# Side-chain swaps in a minibinder against prefoldin subunit 5

The target is prefoldin subunit 5 from Chlorellaceae.

Target sequence: MAEPVALSALSPQELAEVRQSLQQELQTMSQNAVTLQSTAAKFGVAGQAVEYLQDQKQGQPVLLPLTESLYVSGALESVESVLLEVGTGYYVERDVAGGVDYCRRKVLLVKEKMEQLSQLARERQAMLGQVEAALDQKLGEQQAQQQRAAAQQAATGPAAAQS

Starting binder sequence: MTEEEVKAAMRRFQRSKSPDDFYEAAVALLRYARENSPDDPEIREEASRGLKALRDAKGGASPDELNALRMGVNGVLLEFLRRRS

Predicted complex (target, then binder):
């Protein structure tokens, strides 16, 4: 039976195509990681805000941000429920405990996806390194063979014509 | 599958423009990796999961699902090729 195909059996062109594929995958993963980090941060902040309401009383004084450096005083009118965004433009009302639970579950889900993405990216980076090493080896072998052939031609010409 | 048939399937897999061409090439490559890994249960298990995912997705995968399938198939194939070198 023929031996199974190995990475070393691929041509320089085939290795370059695999390299390009891995580079594109890594670029997509980097973009996705930024999106996931932003999503986790948003739910983390929302969860802390909802959890803060769980510890507060109706009418309790609070500082409301007007700008990054300027706050005004205010008071909470209600601490019984929150609105949760469940999709583009749609909100549902939940009690405060339900809001905290929703945010916690979303943070955990997003963090799990981030960990899976990070593991995949490490695996793809390792594969890319091995493909690049194989490509470099193949190109070096090809160049050395071409240099030997050119030197032989320049020195003697086609010796097979004498036999 | 011969070496040239495997390489042709790899080219179709990397360059596929239609879902059907992608699925056909991906299935062929995963079957090849599974059949040629008698001593590697990890590769066989991952290839089998990929084949199931491809069967489950045929006829209805979104672009994001197709991208995830492509990454998964590529990972199994390249790890198989790497372990042979």
């Amino acid at each position: 039976m023929a031996e199974p195909v190995a990475l070393s059996a691929l041509s320089p062109q085939e290795l370059a195509e695999v390299r390009q594929s891995l580079q594109q995958e890594l670029q997509t993963m980097s973009q996705n990681a930024v999106t996931l980090q932003s999503t986790a941060a948003k739910f983390g902040v929302a969860g802390q805000a909802v959890e803060y309401l769980q510890d507060q009383k109706q009418g309790q004084p609070v500082l409301l941000p007007l700008t990054e450096s300027l706050y005004v005083s205010g008071a909470l009118e209600s601490v019984e429920s929150v609105l949760l965004e469940v999709g583009t433009g749609y909100y549902v009302e939940r009690d405060v405990a339900g809001g905290v639970d929703y945010c916690r579950r979303k943070v955990l889900l997003v963090k799990e996806k981030m960990e899976q993405l990070s593991q995949l990216a490490r695996e793809r980076q390792a594969m890319l390194g091995q493909v690049e090493a194989a490509l470099d080896q193949k190109l070096g072998e090809q160049q050395a063979q071409q240099q030997r052939a050119a030197a032989q031609q320049a020195a003697t010409g086609p010796a097979a014509a004498q036999s | 599958m011969t070496e040239e048939e495997v390489k042709a399937a790899m080219r179709r897999f990397q360059r596929s423009k239609s879902p059907d061409d992608f699925y056909e090439a991906a299935v062929a490559l995963l079957r090849y990796a599974r059949e040629n890994s008698p001593d590697d249960p990890e590769i066989r298990e991952e290839a089998s999961r990929g084949l199931k995912a491809l069967r489950d997705a045929k006829g209805g995968a979104s672009p994001d699902e197709l991208n995830a399938l492509r990454m998964g198939v590529n990972g199994v194939l390249l790890e198989f090729l790497r372990r042979r070198s």

All structures and binding effects here are computed and would need confirming by experiment.

## E3W, L81V and R82K

The E3W, L81V, R82K mutant is predicted to be strongly affinity-reducing against the starting design, which remains the baseline. Originally, binder E3 touches target V5, L81 rests against target V5, A6 and L7, and R82 meets target Q130. The mutant cannot be placed reliably on the target, and no single swap can be blamed.

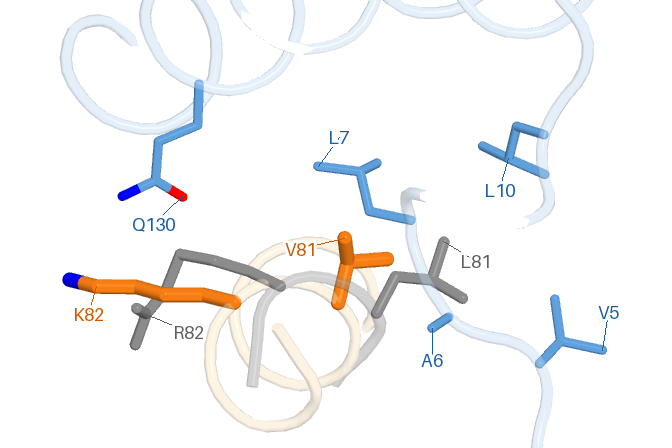
L81V and R82K laid onto the earlier pose near target V5, A6, L7, L10 and Q130, with old side chains gray, new ones orange and target residues blue. In every panel, a dashed line is a polar contact in that particular model; the discussion ignores those that don't recur across predictions.

## R15V

With R15V, the modelled interface is likely worse than the baseline's, and the swap is dropped. Binder R15, on helix 1, forms a salt bridge with target E17. Short, uncharged valine cannot replace that pairing, a plausible cause, though the mutant's placement is uncertain.

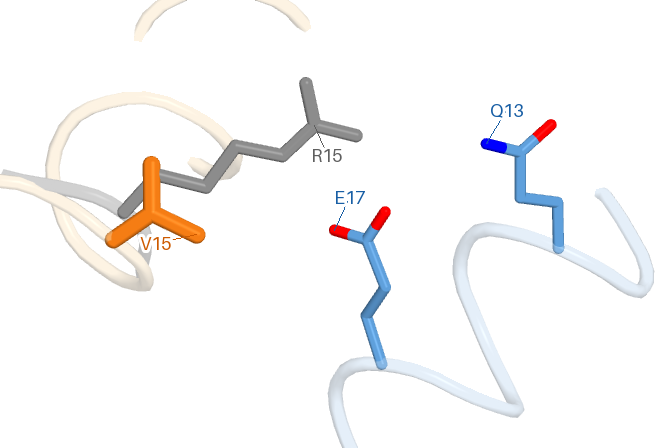
R15V overlaid on the earlier pose, beside target Q13 and E17.

## N74H

Should the binder carry N74H, its affinity is expected to hold about steady, so the baseline stays. On helix 4, both asparagine and histidine hydrogen-bond to target E25. The ring also leans on target L22, with no evident benefit.

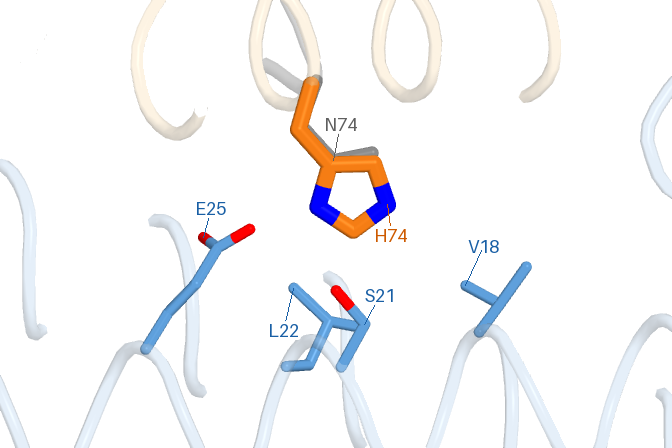
N74H with target V18, S21, L22 and E25.

## L78A

Modelling suggests that L78A costs the binder much of its affinity, so leucine stays. Binder L78 nestles against target V18, L22 and M127. Alanine is probably too short to cover this hydrophobic patch, and no dependable binding arrangement emerges.

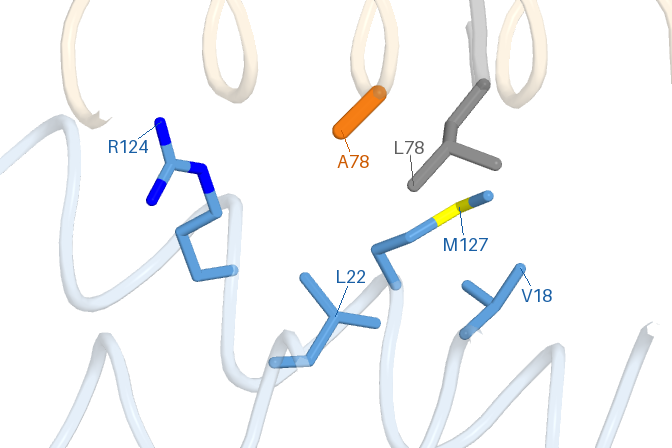
L78A with target V18, L22, R124 and M127.

## N74H and R84Q

The N74H, R84Q mutant loses a great deal of predicted affinity and is set aside. In the baseline, binder N74 hydrogen-bonds to target E25, while R84 lies against target P4 and A6. The mutant has no trustworthy placement, and the old contacts do not explain so large a loss.

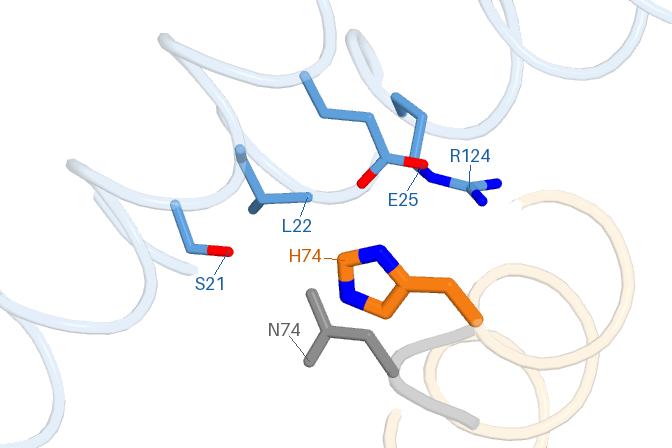
N74H with target S21, L22, E25 and R124.

## R84Q

For R84Q alone, predicted affinity rises, and this mutant becomes the baseline. Glutamine keeps arginine's contacts with target P4 and A6 and adds target V5. A shorter, neutral side chain may sit more comfortably along this nonpolar loop. Neither N74H nor R84Q is harmful alone, so their poor joint result shows that effects need not add up.

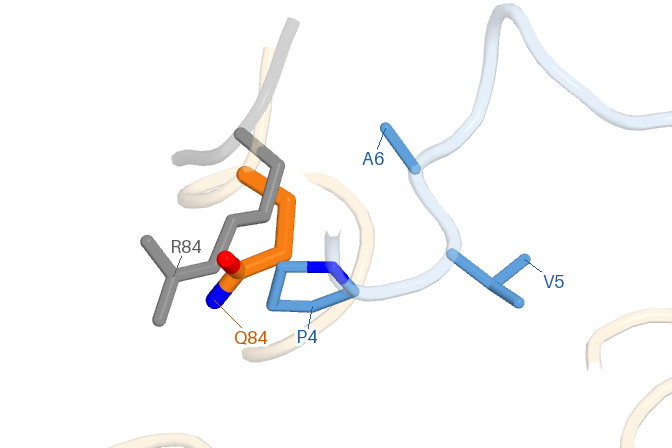
R84Q with target P4, V5 and A6.

## M71L and Q84W

The M71L, Q84W mutant is classed by prediction as sharply affinity-reducing and is discarded. Baseline M71 touches target E25 and M29, and Q84 lines the target's P4–A6 loop. Leucine's branching or tryptophan's bulk could disturb the fit, but without a reliable complex or separate swaps the cause stays open.

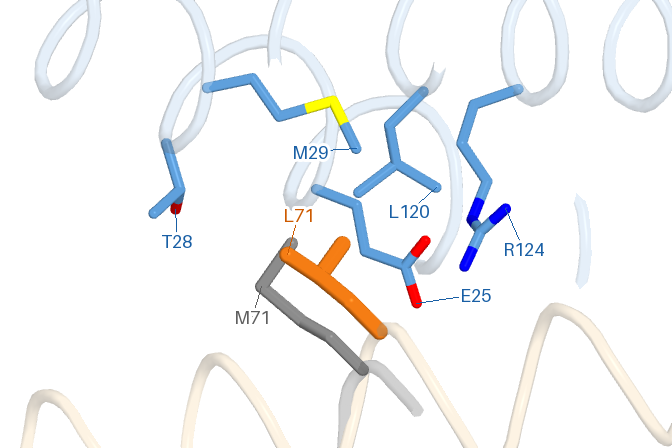
M71L with target E25, T28, M29, L120 and R124.

## R82K

The computed interface for R82K is likely on a par with the baseline's, and arginine is retained. Either side chain rests against target Q130, suggesting that this contact does not need arginine's particular head group.

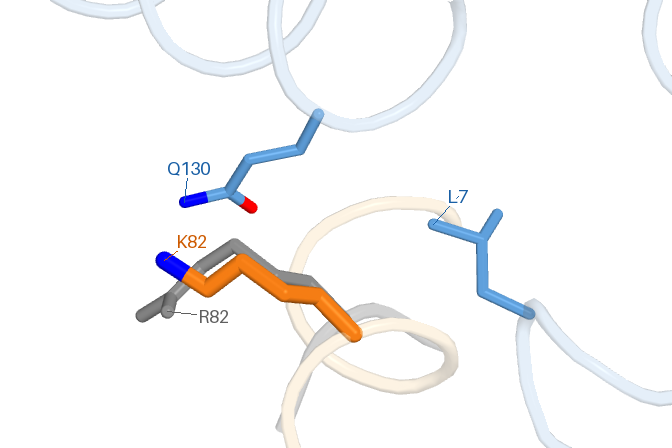
R82K with target L7 and Q130.

## E3A, N74H and R82M

Should the binder carry E3A, N74H and R82M, its affinity is expected to rise, and all three join R84Q in the baseline. Binder M82 keeps the contact with target Q130 and also reaches target L7 and M127, hydrophobic partners suited to a flexible, nonpolar chain. H74 retains the hydrogen bond to target E25 and gains target L22, but lacks the bond that N74 makes to target S21 in the preceding baseline. A3 only grazes target V5.

The wider packing at position 82 is an appealing explanation, but the gain belongs to the trio. H74 and Q84 now coexist well, for reasons the contacts leave unclear.

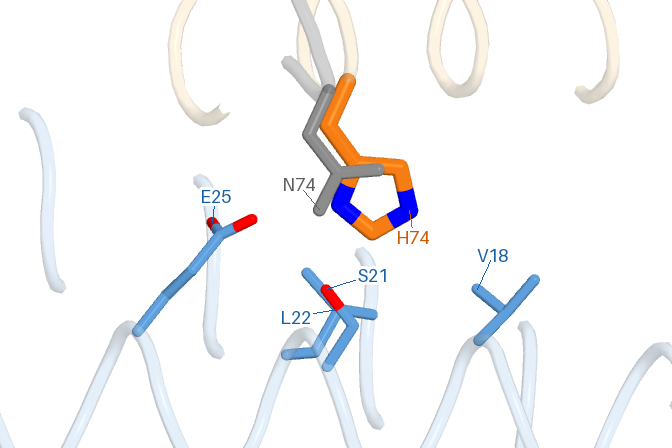
N74H with target V18, S21, L22 and E25.

## L81F

Modelling indicates a large loss of affinity upon L81F, which is not kept. Binder L81 fits against target V5, A6 and L7, and its backbone hydrogen-bonds to that of target L7. A rigid ring may crowd this close approach, although the mutant yields no credible complex to inspect.

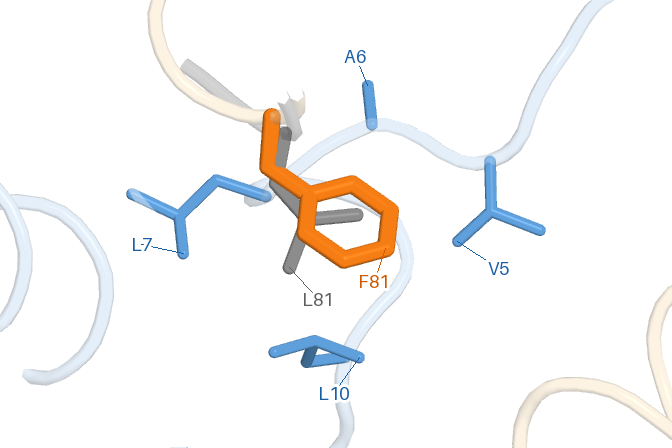
L81F laid onto the earlier pose, near target V5, A6, L7 and L10.

## E79R, F80A and Q84F

The E79R, F80A, Q84F mutant loses predicted affinity, leaving the baseline unchanged. Where binder E79 only brushes target M127, R79 packs against it and forms a salt bridge with target E123, but also approaches the like-charged target R124. A80 gives up faint contacts with target P4 and V5, while F84 keeps glutamine's partners.

Elsewhere, binder Y32 gains target A2 and E3, and M71 gains target T28. However, binder N36 loses target P4, and L81 no longer packs against target A6 and L7. This disturbance along the loop may outweigh the additions.

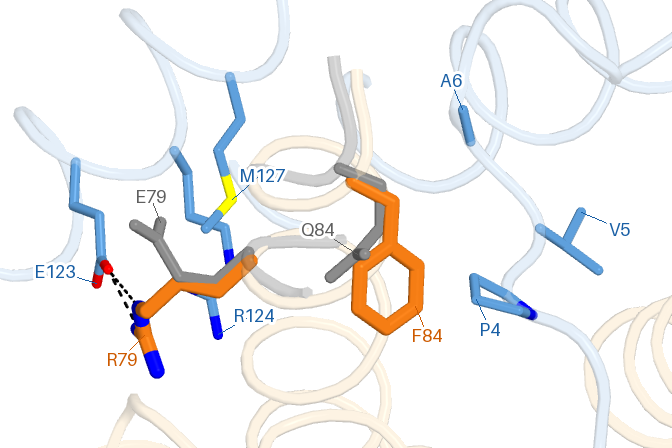
Q84F and E79R with target P4, V5, A6, E123, R124 and M127.

## L81Y

For L81Y, computed affinity falls far below the baseline's, so leucine remains. The mutant finds no convincing position on the target. As with phenylalanine, the ring is probably a poor match for the space leucine fills beside target V5, A6 and L7.

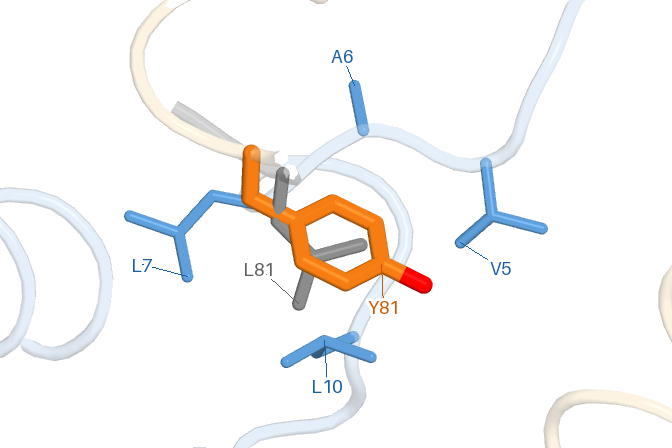
L81Y overlaid on the earlier pose, near target V5, A6, L7 and L10.

## R11L and R15I

The R11L, R15I mutant is predicted to be severely affinity-reducing and is dropped. Binder R11 and R15 form salt bridges with target E14 and E17, respectively, which nonpolar replacements cannot do. The new geometry is uncertain, but together with R15V this suggests that the acidic patch needs positive partners.

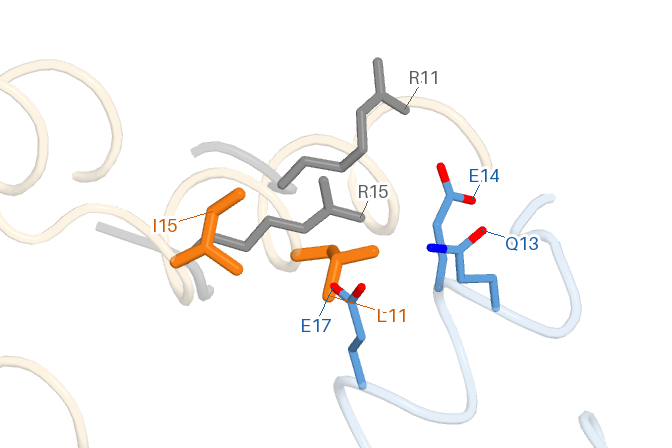
R11L and R15I laid onto the earlier pose, near target Q13, E14 and E17.

## K7Y and G75Y

With K7Y and G75Y, the modelled interface is likely far worse than the baseline's, and neither is kept. Binder K7 hydrogen-bonds to the backbone of target A9 and lies along target L10 and E14, while G75 skims target R124 and M127. Losing lysine's bond or forcing a ring into glycine's place could each hurt, and no reliable complex distinguishes them.

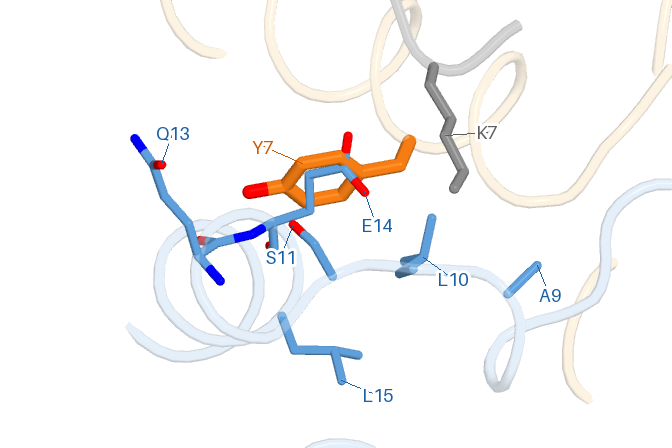
K7Y overlaid on the earlier pose, near target A9, L10, S11, Q13, E14 and L15.

## M71I and E79K

Should the binder carry M71I and E79K, its affinity is predicted to rise, and both enter the baseline. Binder K79 forms a salt bridge with target E123 and turns a glancing contact with target M127 into real packing. I71 still touches target E25 and hydrogen-bonds through its backbone to target R124, but loses target M29. Binder Y32 also stops packing against target V5.

Reversing the charge near target E123 plausibly helps, though neither swap is tested alone. R79 makes the same bridge in a mutant that fares worse, so the bridge does not guarantee a gain.

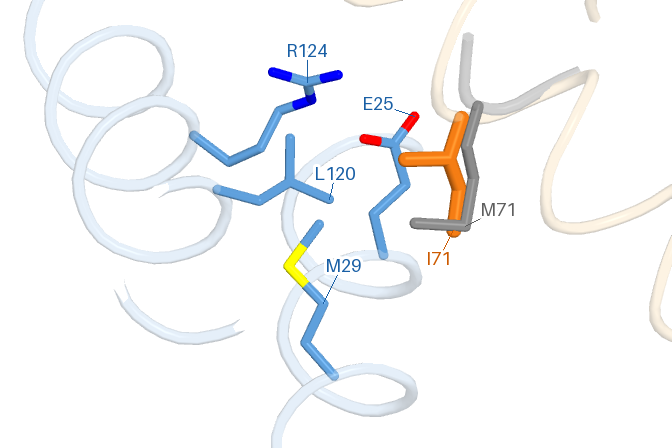
M71I with target E25, M29, L120 and R124.

## The design with E3A, M71I, N74H, E79K, R82M and R84Q

The best design overall carries these six swaps and is predicted to bind far better than the start, with a confidently modelled interface.

Final binder sequence: MTAEEVKAAMRRFQRSKSPDDFYEAAVALLRYARENSPDDPEIREEASRGLKALRDAKGGASPDELNALRIGVHGVLLKFLMRQS

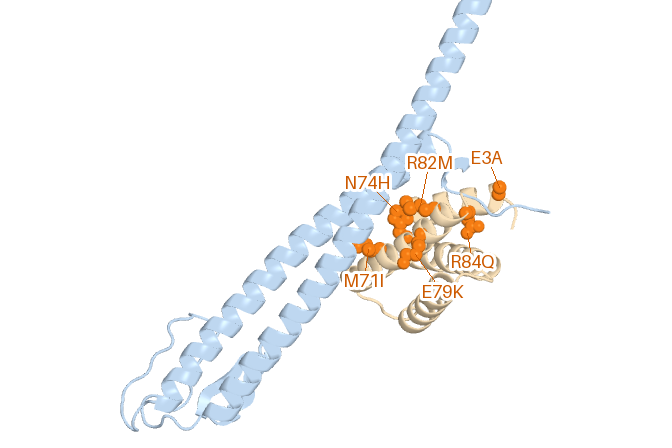
The whole final complex, with the target pale blue, the binder pale orange and side chains that differ from the start as orange spheres.

## What this target wants from a binder

On binder helix 1, the predictions favor positive side chains: K7 and R11 facing target E14, and R15 facing target E17. On helix 4, they favor leucine at 78 for the target's V18, L22 and M127 patch, and leucine at 81 for its V5–L7 loop.

Around that core, glutamine is preferred to arginine at binder position 84. Methionine at 82 and lysine at 79 look useful, though only combinations support them, and position 74 accepts asparagine or histidine as a hydrogen-bond partner for target E25.

The predictions argue against nonpolar replacements for the helix 1 arginines, alanine at 78 and aromatic rings at 81. Rings at 3, 7, 75 and 84 appear only in losing combinations, so they are suspect without being individually implicated. Each combination deserves its own check, since swaps tolerated separately can fail together.